# Binding an IS110-family transposase with a nanobody

The target is a bacterial transposase IS116/IS110/IS902 C-terminal domain-containing protein.

Target sequence: MANNHDPVSYALLQTIHGVGKILALIILYEIENIRRFASVQDFVSYSRLVKCAKESNGKKCGSGGSKIGNAHLKWAFSEAAVFFLNGNEPAKKYLDRLTKKHGKSKALSILAHKLGRAVYFMLKNKEAFDQNKFLNL

Starting nanobody, numbered sequentially along the chain: QVQLAETGGGLVQPGGARTLSCAASESILSFRSVGWYRQAPGKPRELVAEIFRSGITEYGDSLKGRFTISRDNAANTVNLQMNNLAPEDTALYYCNAADTSDSSDKDYWGQGTQVTVSS

Predicted structure:
Amino acid sequence: MANNHDPVSYALLQTIHGVGKILALIILYEIENIRRFASVQDFVSYSRLVKCAKESNGKKCGSGGSKIGNAHLKWAFSEAAVFFLNGNEPAKKYLDRLTKKHGKSKALSILAHKLGRAVYFMLKNKEAFDQNKFLNL
Amino acid sequence: QVQLAETGGGLVQPGGARTLSCAASESILSFRSVGWYRQAPGKPRELVAEIFRSGITEYGDSLKGRFTISRDNAANTVNLQMNNLAPEDTALYYCNAADTSDSSDKDYWGQGTQVTVSS
């Protein structure tokens, strides 16, 4: 019933290496309608893929950014990042560069954040995932 | 500078049909999507129809079935065929071109063309 609501977006999500039927359904269920997000920044914040700066000026940013967002989307993009690497040598090379600079845990967060951004644009633009563009190849 | 020019508005009788056309100063395939919005007096602007670069189309919730969006890439136009028009379809119809990327999220709007359905 839920996937009949937006079969186009369901198919688009599955063009990401490692994103299958189950993960695509979870992502779609939690997004509902991509139009509800005015910007990529709003989407990645809702998905808890970024941290709000603490105490930058008291009114701009709640310290509870993780409580405001969607923990299921955070989980889904973290899983997508892990599955994206499986059997994907260009992605592994990208992650290796990030790991050298930031350490493994932060490197995976960065990859998950980048996938979240890609999902926003894919769904907003109604376009399939382009791995070469994503990895700057 | 992007320019969008709407044509095809005017007065129409209930049950009638009308085709709106939007001509763009740049290739319509350079945008994420090109589409039509409308605004009746005292109401918010609402999506009527949108055609994406991929060819995928989207329609406003209550408008599907009576309205059809299409594009002519060679003529660089996006057309809205409106059938079985009713007084509630009276509005100013705007062409919109949207571009969404990492560096910018820009919308371009035409001046609008009035469609008036007389009772």

All structures and binding effects described here come from computational prediction, not from measurement.

## CDR2 and its neighbors

The first mutant changes the binder from R to E at position 32, E to W at position 50 and E to Y at position 58. Predicted binding goes down. In the starting design, which remains the current lead, R32 in CDR1 rests against target K124 and N125. In CDR2, E50 and E58 form salt bridges with target R35, and E58 also pairs with target K126. Aromatic rings cannot replace those charge pairs, but the mutant has no reliable pose to show which substitution matters.

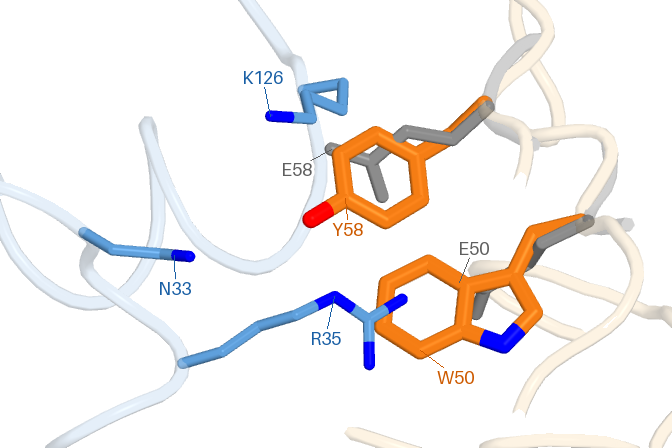
E to Y at position 58 and E to W at position 50, laid onto the earlier pose near target N33, R35 and K126, with old side chains gray, new ones orange and target residues blue. Each close-up shows one of several predicted models, with close polar atoms joined by dashes; the text follows the consensus of the predictions, so the two can differ.

Next come F to W at position 52 and S to Q at position 54. Against the current lead, predicted binding is far weaker. Binder F52 lies against target N125 and K126, where a helix gives way to a loop, and S54 hydrogen-bonds to the backbone of that K126. Both replacements are larger and may not fit so close to the target's main chain. The model cannot place this mutant with confidence.

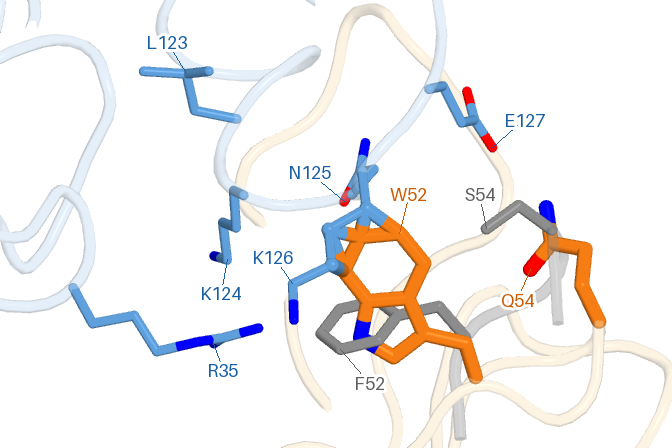
F to W at position 52 and S to Q at position 54, near target K124, N125, K126 and E127.

With E to Y at position 58 and T to L at position 100, the modelled interface is plausibly much less stable. Tyrosine again removes the charge that pairs with target R35 and K126. In CDR3, leucine puts a bulkier group where T100 touches target F121. A hydrophobic side chain seems a natural partner for that ring, yet no dependable pose emerges.

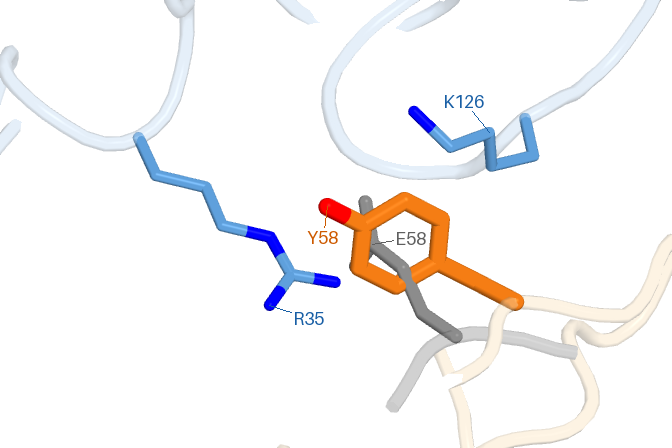
E to Y at position 58, beside target R35 and K126.

## CDR3 and positions 32 and 50

A mutant with R to S at position 32 and D to E at position 102 is predicted to outperform the current lead. Binder S32 still touches target N125 but no longer reaches K124. E102 keeps the salt bridge that aspartate made with target R117 and, being one carbon longer, also lies against F121. Binder T100 gains a backbone hydrogen bond to target N125. CDR3 may therefore sit better along this helix, though neither substitution can be credited alone. Both are carried forward.

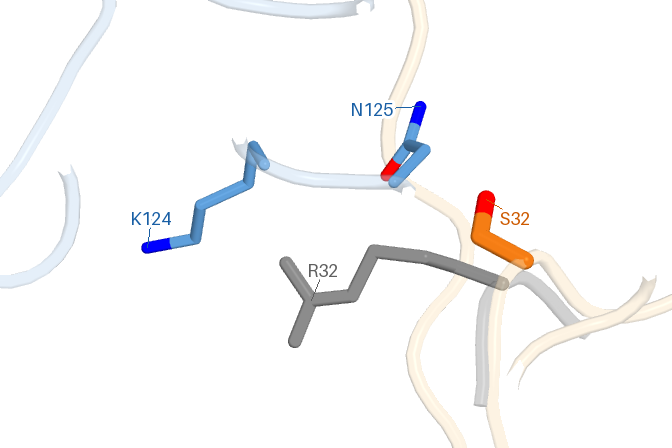
R to S at position 32, beside target K124 and N125.

Substituting E to K at position 50 and S to G at position 104 boosts predicted affinity. This is surprising, because binder K50 trades a salt bridge with target R35 for a like charge close by, and neither residue at position 104 makes steady contact. The gains appear elsewhere: binder S32 hydrogen-bonds to target N125, T100 meets target K124, and D105 forms a salt bridge with that lysine. Glycine's flexibility might let CDR3 settle, but its effect is not isolated. This mutant becomes the current lead.

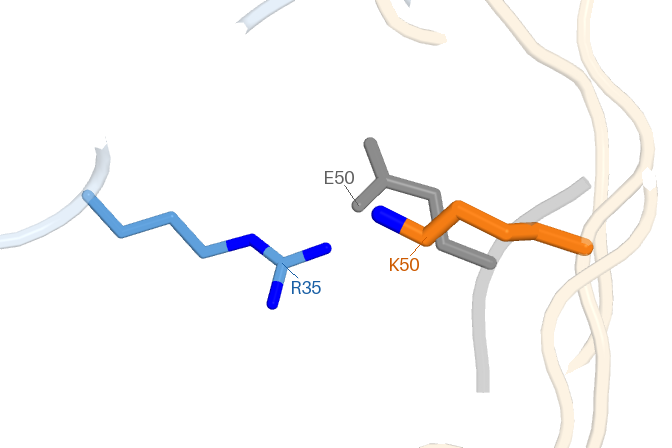
E to K at position 50, beside target R35.

Combining I to Y at position 56, T to S at position 100 and S to F at position 101 gives a large predicted regression. Binder Y56 touches target V8 as well as K126, while F101 only grazes target F121, as serine did. S100 keeps the contacts with target K124 and N125 but loses F121. Threonine's methyl group may be what fills that space, and the added aromatic rings evidently do not compensate.

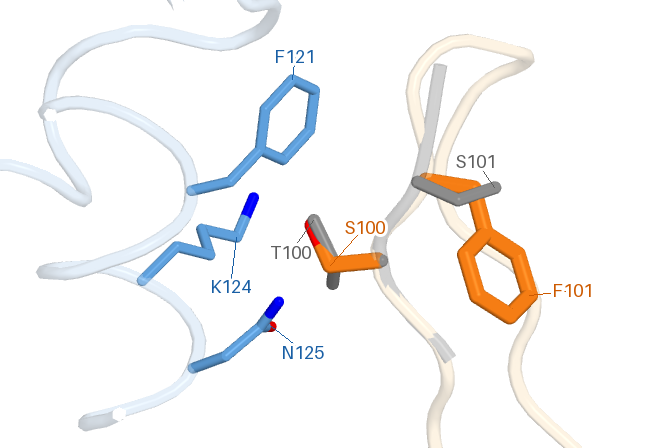
T to S at position 100 and S to F at position 101, near target F121, K124 and N125.

## Side chains facing R35, F121 and N125

With F to K at position 52, E to V at position 58 and T to V at position 100, predicted binding drops sharply. The binder loses its ring against target N125 and K126 and its salt bridge to R35, while adding a positive charge near several basic residues. Valine keeps threonine's shape but lacks its hydroxyl. With no trustworthy pose, these possible costs cannot be separated.

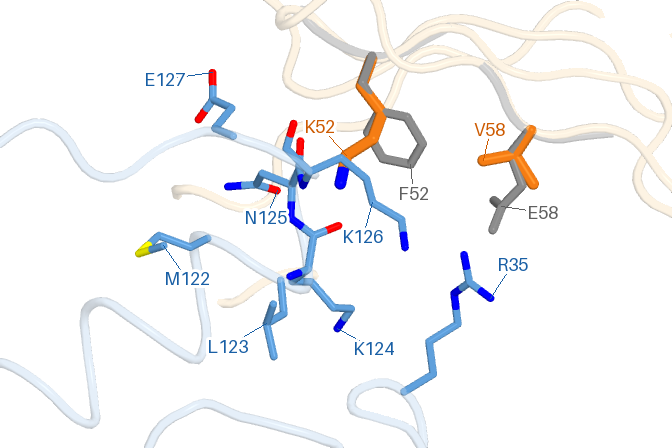
F to K at position 52 and E to V at position 58, laid onto the earlier pose near target R35, N125 and K126.

The next mutant carries S to T at position 32, S to W at position 101 and E to R at position 102. Compared with the current lead, it is expected to bind far more weakly. Arginine would face target R117, turning an attraction into a likely repulsion. Threonine may disturb the hydrogen bond from binder S32 to target N125, and tryptophan adds bulk where serine only brushed target F121. These are inferences, since the mutant's placement is uncertain.

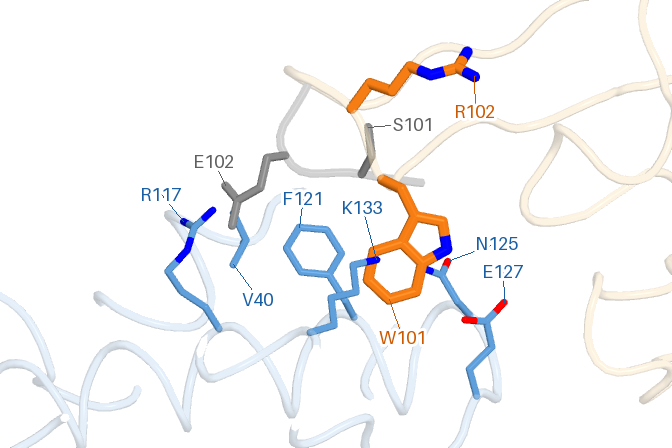
S to W at position 101 and E to R at position 102, near target R117, F121 and N125.

After K to E at position 50 and S to Q at position 103, the predicted interface is plausibly less stable. Binder E50 recovers its salt bridge with target R35, and position 103 has no steady contact before or after. These contacts do not explain the decline. They do show that restoring a salt bridge need not improve a design, so K50 stays.

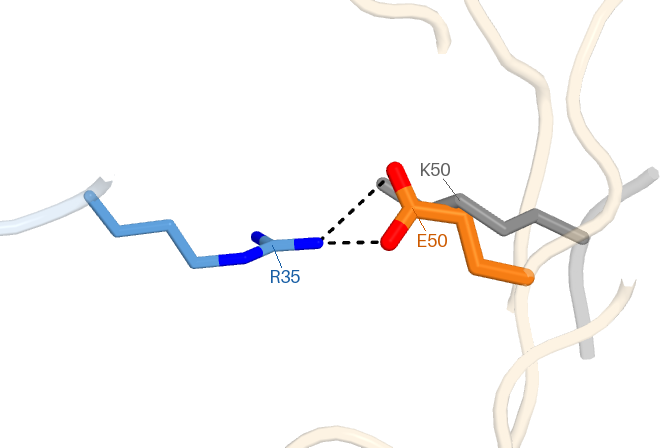
K to E at position 50, beside target R35.

A binder with F to N at position 52 and I to L at position 56 is predicted to underperform the current lead by a wide margin. Both original side chains lean on target K126, whose long carbon stem offers a nonpolar surface. Asparagine is smaller and more polar than phenylalanine, and leucine branches differently from isoleucine. Either could loosen that fit, and the model finds no convincing pose.

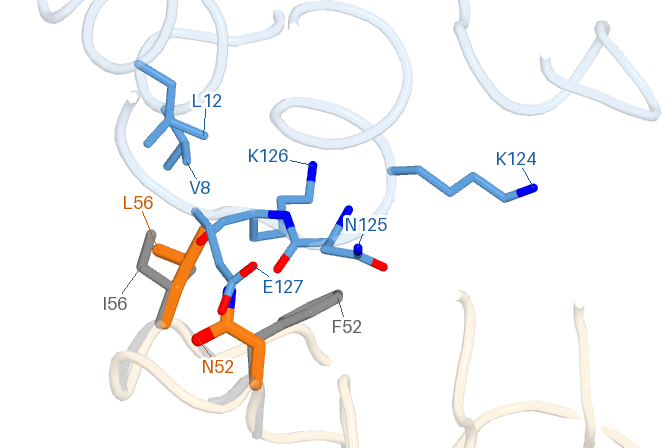
F to N at position 52 and I to L at position 56, laid onto the earlier pose near target V8, N125 and K126.

Together, S to R at position 32, S to T at position 101 and S to Q at position 103 raise predicted affinity. Binder R32 touches target N125 without serine's hydrogen bond and brings a like charge near K124. T101 still only skims target F121, and Q103 lightly meets the target loop at A38 and S39. Binder T100 swaps its backbone hydrogen bond to N125 for one through its side chain, while E102 loses contact with F121. This mixed exchange does not clearly explain the gain. All three substitutions enter the current lead, so the earlier serine at position 32 is not essential.

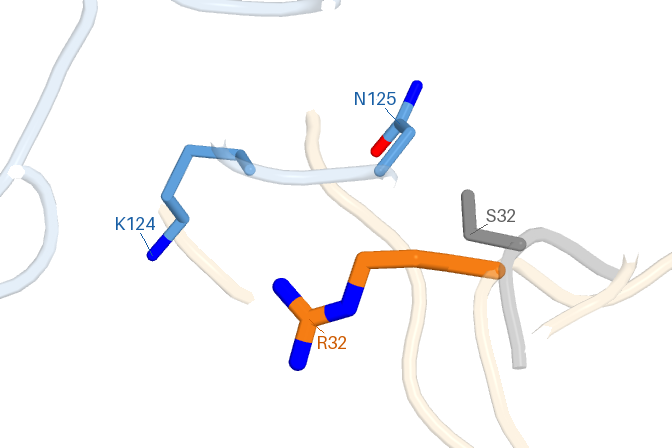
S to R at position 32, beside target K124 and N125.

## The CDR3 loop and position 56

Changing E to L at position 102 and G to I at position 104 is a major predicted step back from the current lead. Leucine cannot form the salt bridge with target R117. Binder G104 just brushes target A38 and S39, so isoleucine could crowd that loop or restrict the bend of CDR3. No reliable pose is available to distinguish these effects.

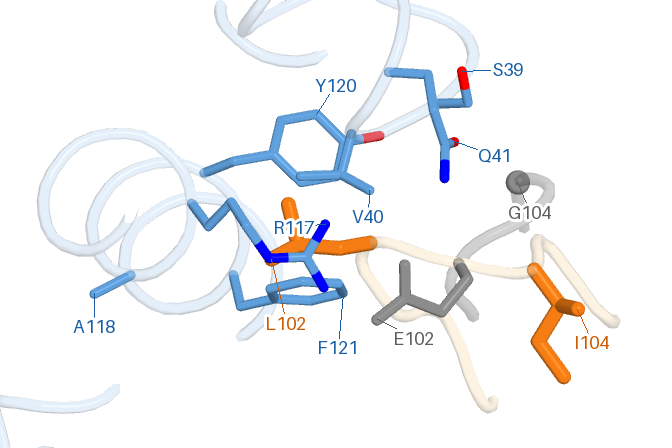
E to L at position 102 and G to I at position 104, laid onto the earlier pose near target S39, R117 and F121.

With E to D at position 102, Q to S at position 103 and G to S at position 104, all returns to starting residues, computed binding falls steeply. Binder D102 still pairs with target R117. S103 grazes target Q41 instead of A38 and S39, and S104 makes no steady contact. Binder R32 is no longer close to target K124, and T100 loses its hydrogen bond to N125. This stretch of CDR3 may matter partly through how it positions its neighbors.

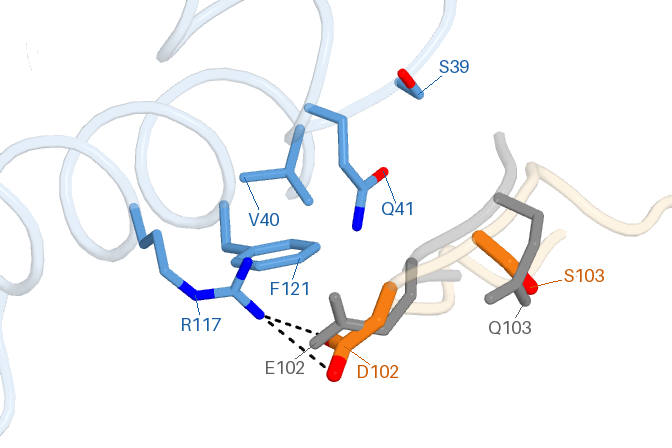
E to D at position 102 and Q to S at position 103, near target S39, Q41 and R117.

Next are T to S at position 101 and D to E at position 105. Predicted binding is much weaker than for the current lead. Binder S101 retains a faint contact with target F121, and E105 keeps the salt bridge to K124. However, binder T100 no longer rests on that lysine, and R32 is no longer near it. The longer acid may shift the arrangement around target K124, though the change at position 101 could also contribute.

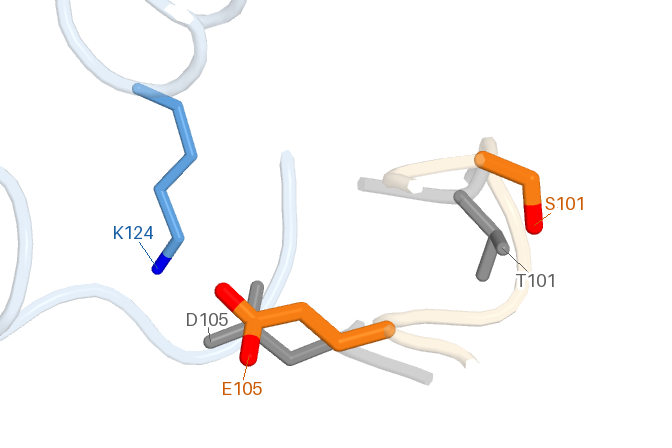
D to E at position 105 and T to S at position 101, with target K124.

Following I to L at position 56 and G to L at position 104, the modelled interface is plausibly far less stable. Leucine reshapes the side chain that meets target K126 and adds bulk beside target A38 and S39. The pose is unresolved, but the result fits the idea that position 104 needs glycine's small size or flexibility.

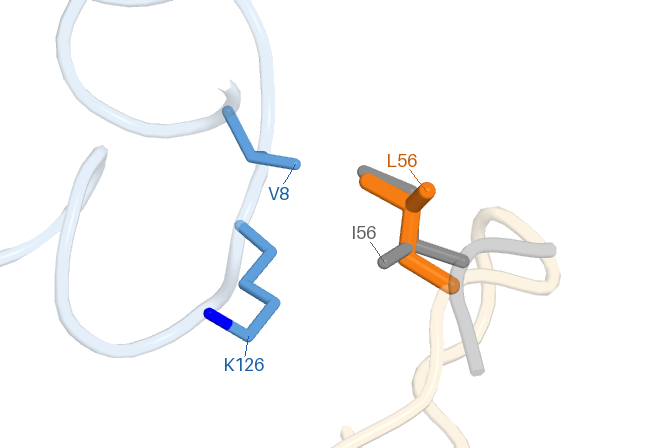
I to L at position 56, near target V8 and K126.

A mutant with E to W at position 102 and D to W at position 105 is predicted to fall far short of the current lead. It removes the salt bridges to both target R117 and K124. Tryptophan can stack against positively charged groups, but the model finds no credible arrangement in which these rings stand in for the acids.

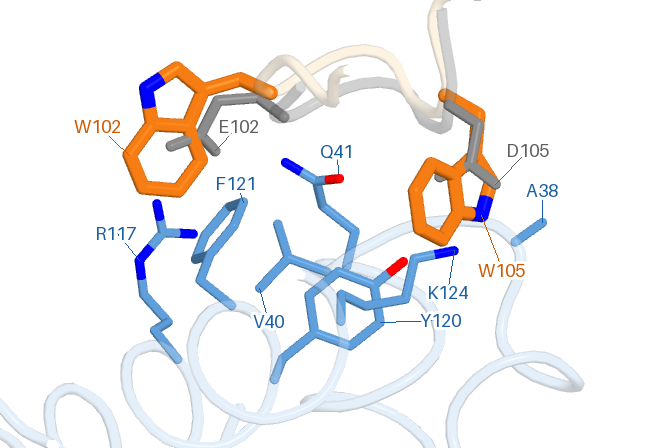
E to W at position 102 and D to W at position 105, laid onto the earlier pose near target R117, F121 and K124.

Substituting I to L at position 56 and T to E at position 100 severely compromises predicted affinity. Binder T100 nestles against target F121 and K124 while hydrogen-bonding to N125. Glutamate might seem a good partner for the lysine, but it is probably too long and too charged for this partly nonpolar spot. There is no dependable pose, and L56, present in two other unfavorable mutants, may share the responsibility.

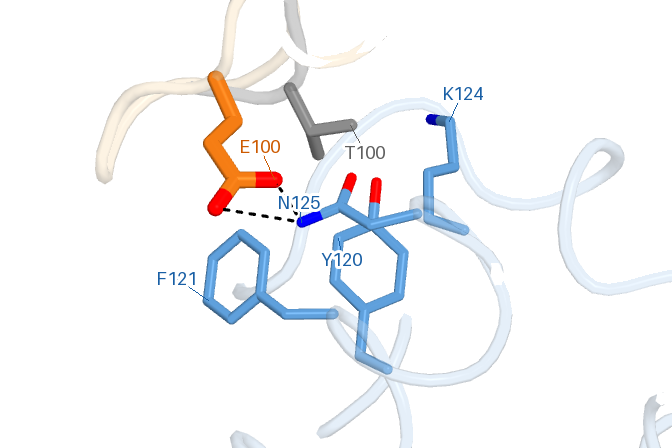
T to E at position 100, near target Y120, F121, K124 and N125.

## What this target wants from a binder

The best design overall is the current lead, which has a confidently modelled interface and is predicted to bind far better than the start. It carries E to K at position 50, S to T at 101, D to E at 102, S to Q at 103 and S to G at 104, with position 32 back at arginine.

Final sequence: QVQLAETGGGLVQPGGARTLSCAASESILSFRSVGWYRQAPGKPRELVAKIFRSGITEYGDSLKGRFTISRDNAANTVNLQMNNLAPEDTALYYCNAADTTEQGDKDYWGQGTQVTVSS

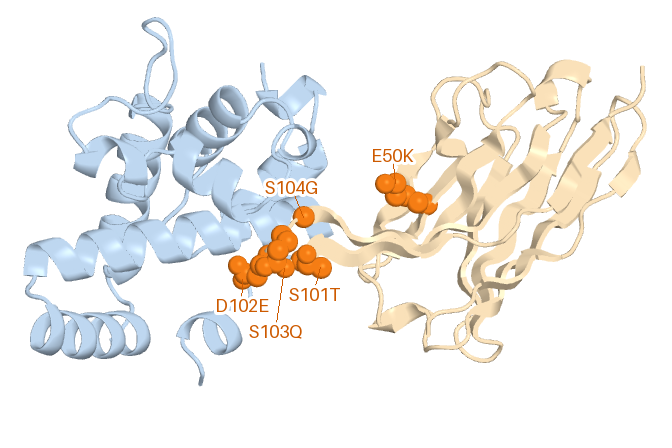
The final complex, with the target pale blue, the binder pale orange and side chains that differ from the start as orange spheres.

Every mutant changes several positions, so individual preferences are inferences. In CDR3, the predictions favor acids facing the target's basic helix: binder E102 for R117 and D105 for K124. Between those target residues lies F121, met by binder T100, whose compact shape and hydroxyl suit both that ring and a hydrogen bond to target N125. Binder T101, Q103 and G104 make little contact but may set the loop's shape.

In CDR2, the predictions favor keeping binder F52 against target N125 and K126, and I56 against K126. Small, polar S54 bonds to that lysine's backbone, R53 pairs with target E127, and E58 pairs with target R35 and K126. Charge matching is not the whole story, since the best design holds binder K50 near target R35 and R32 near target K124.

The predictions argue against removing the binder's acids at 58, 102 and 105, replacing F52, I56 or T100, and adding bulk at 104 or aromatic rings at 101. Even conservative swaps deserve caution, because a mutant can keep its salt bridges and still lose the close fit around them.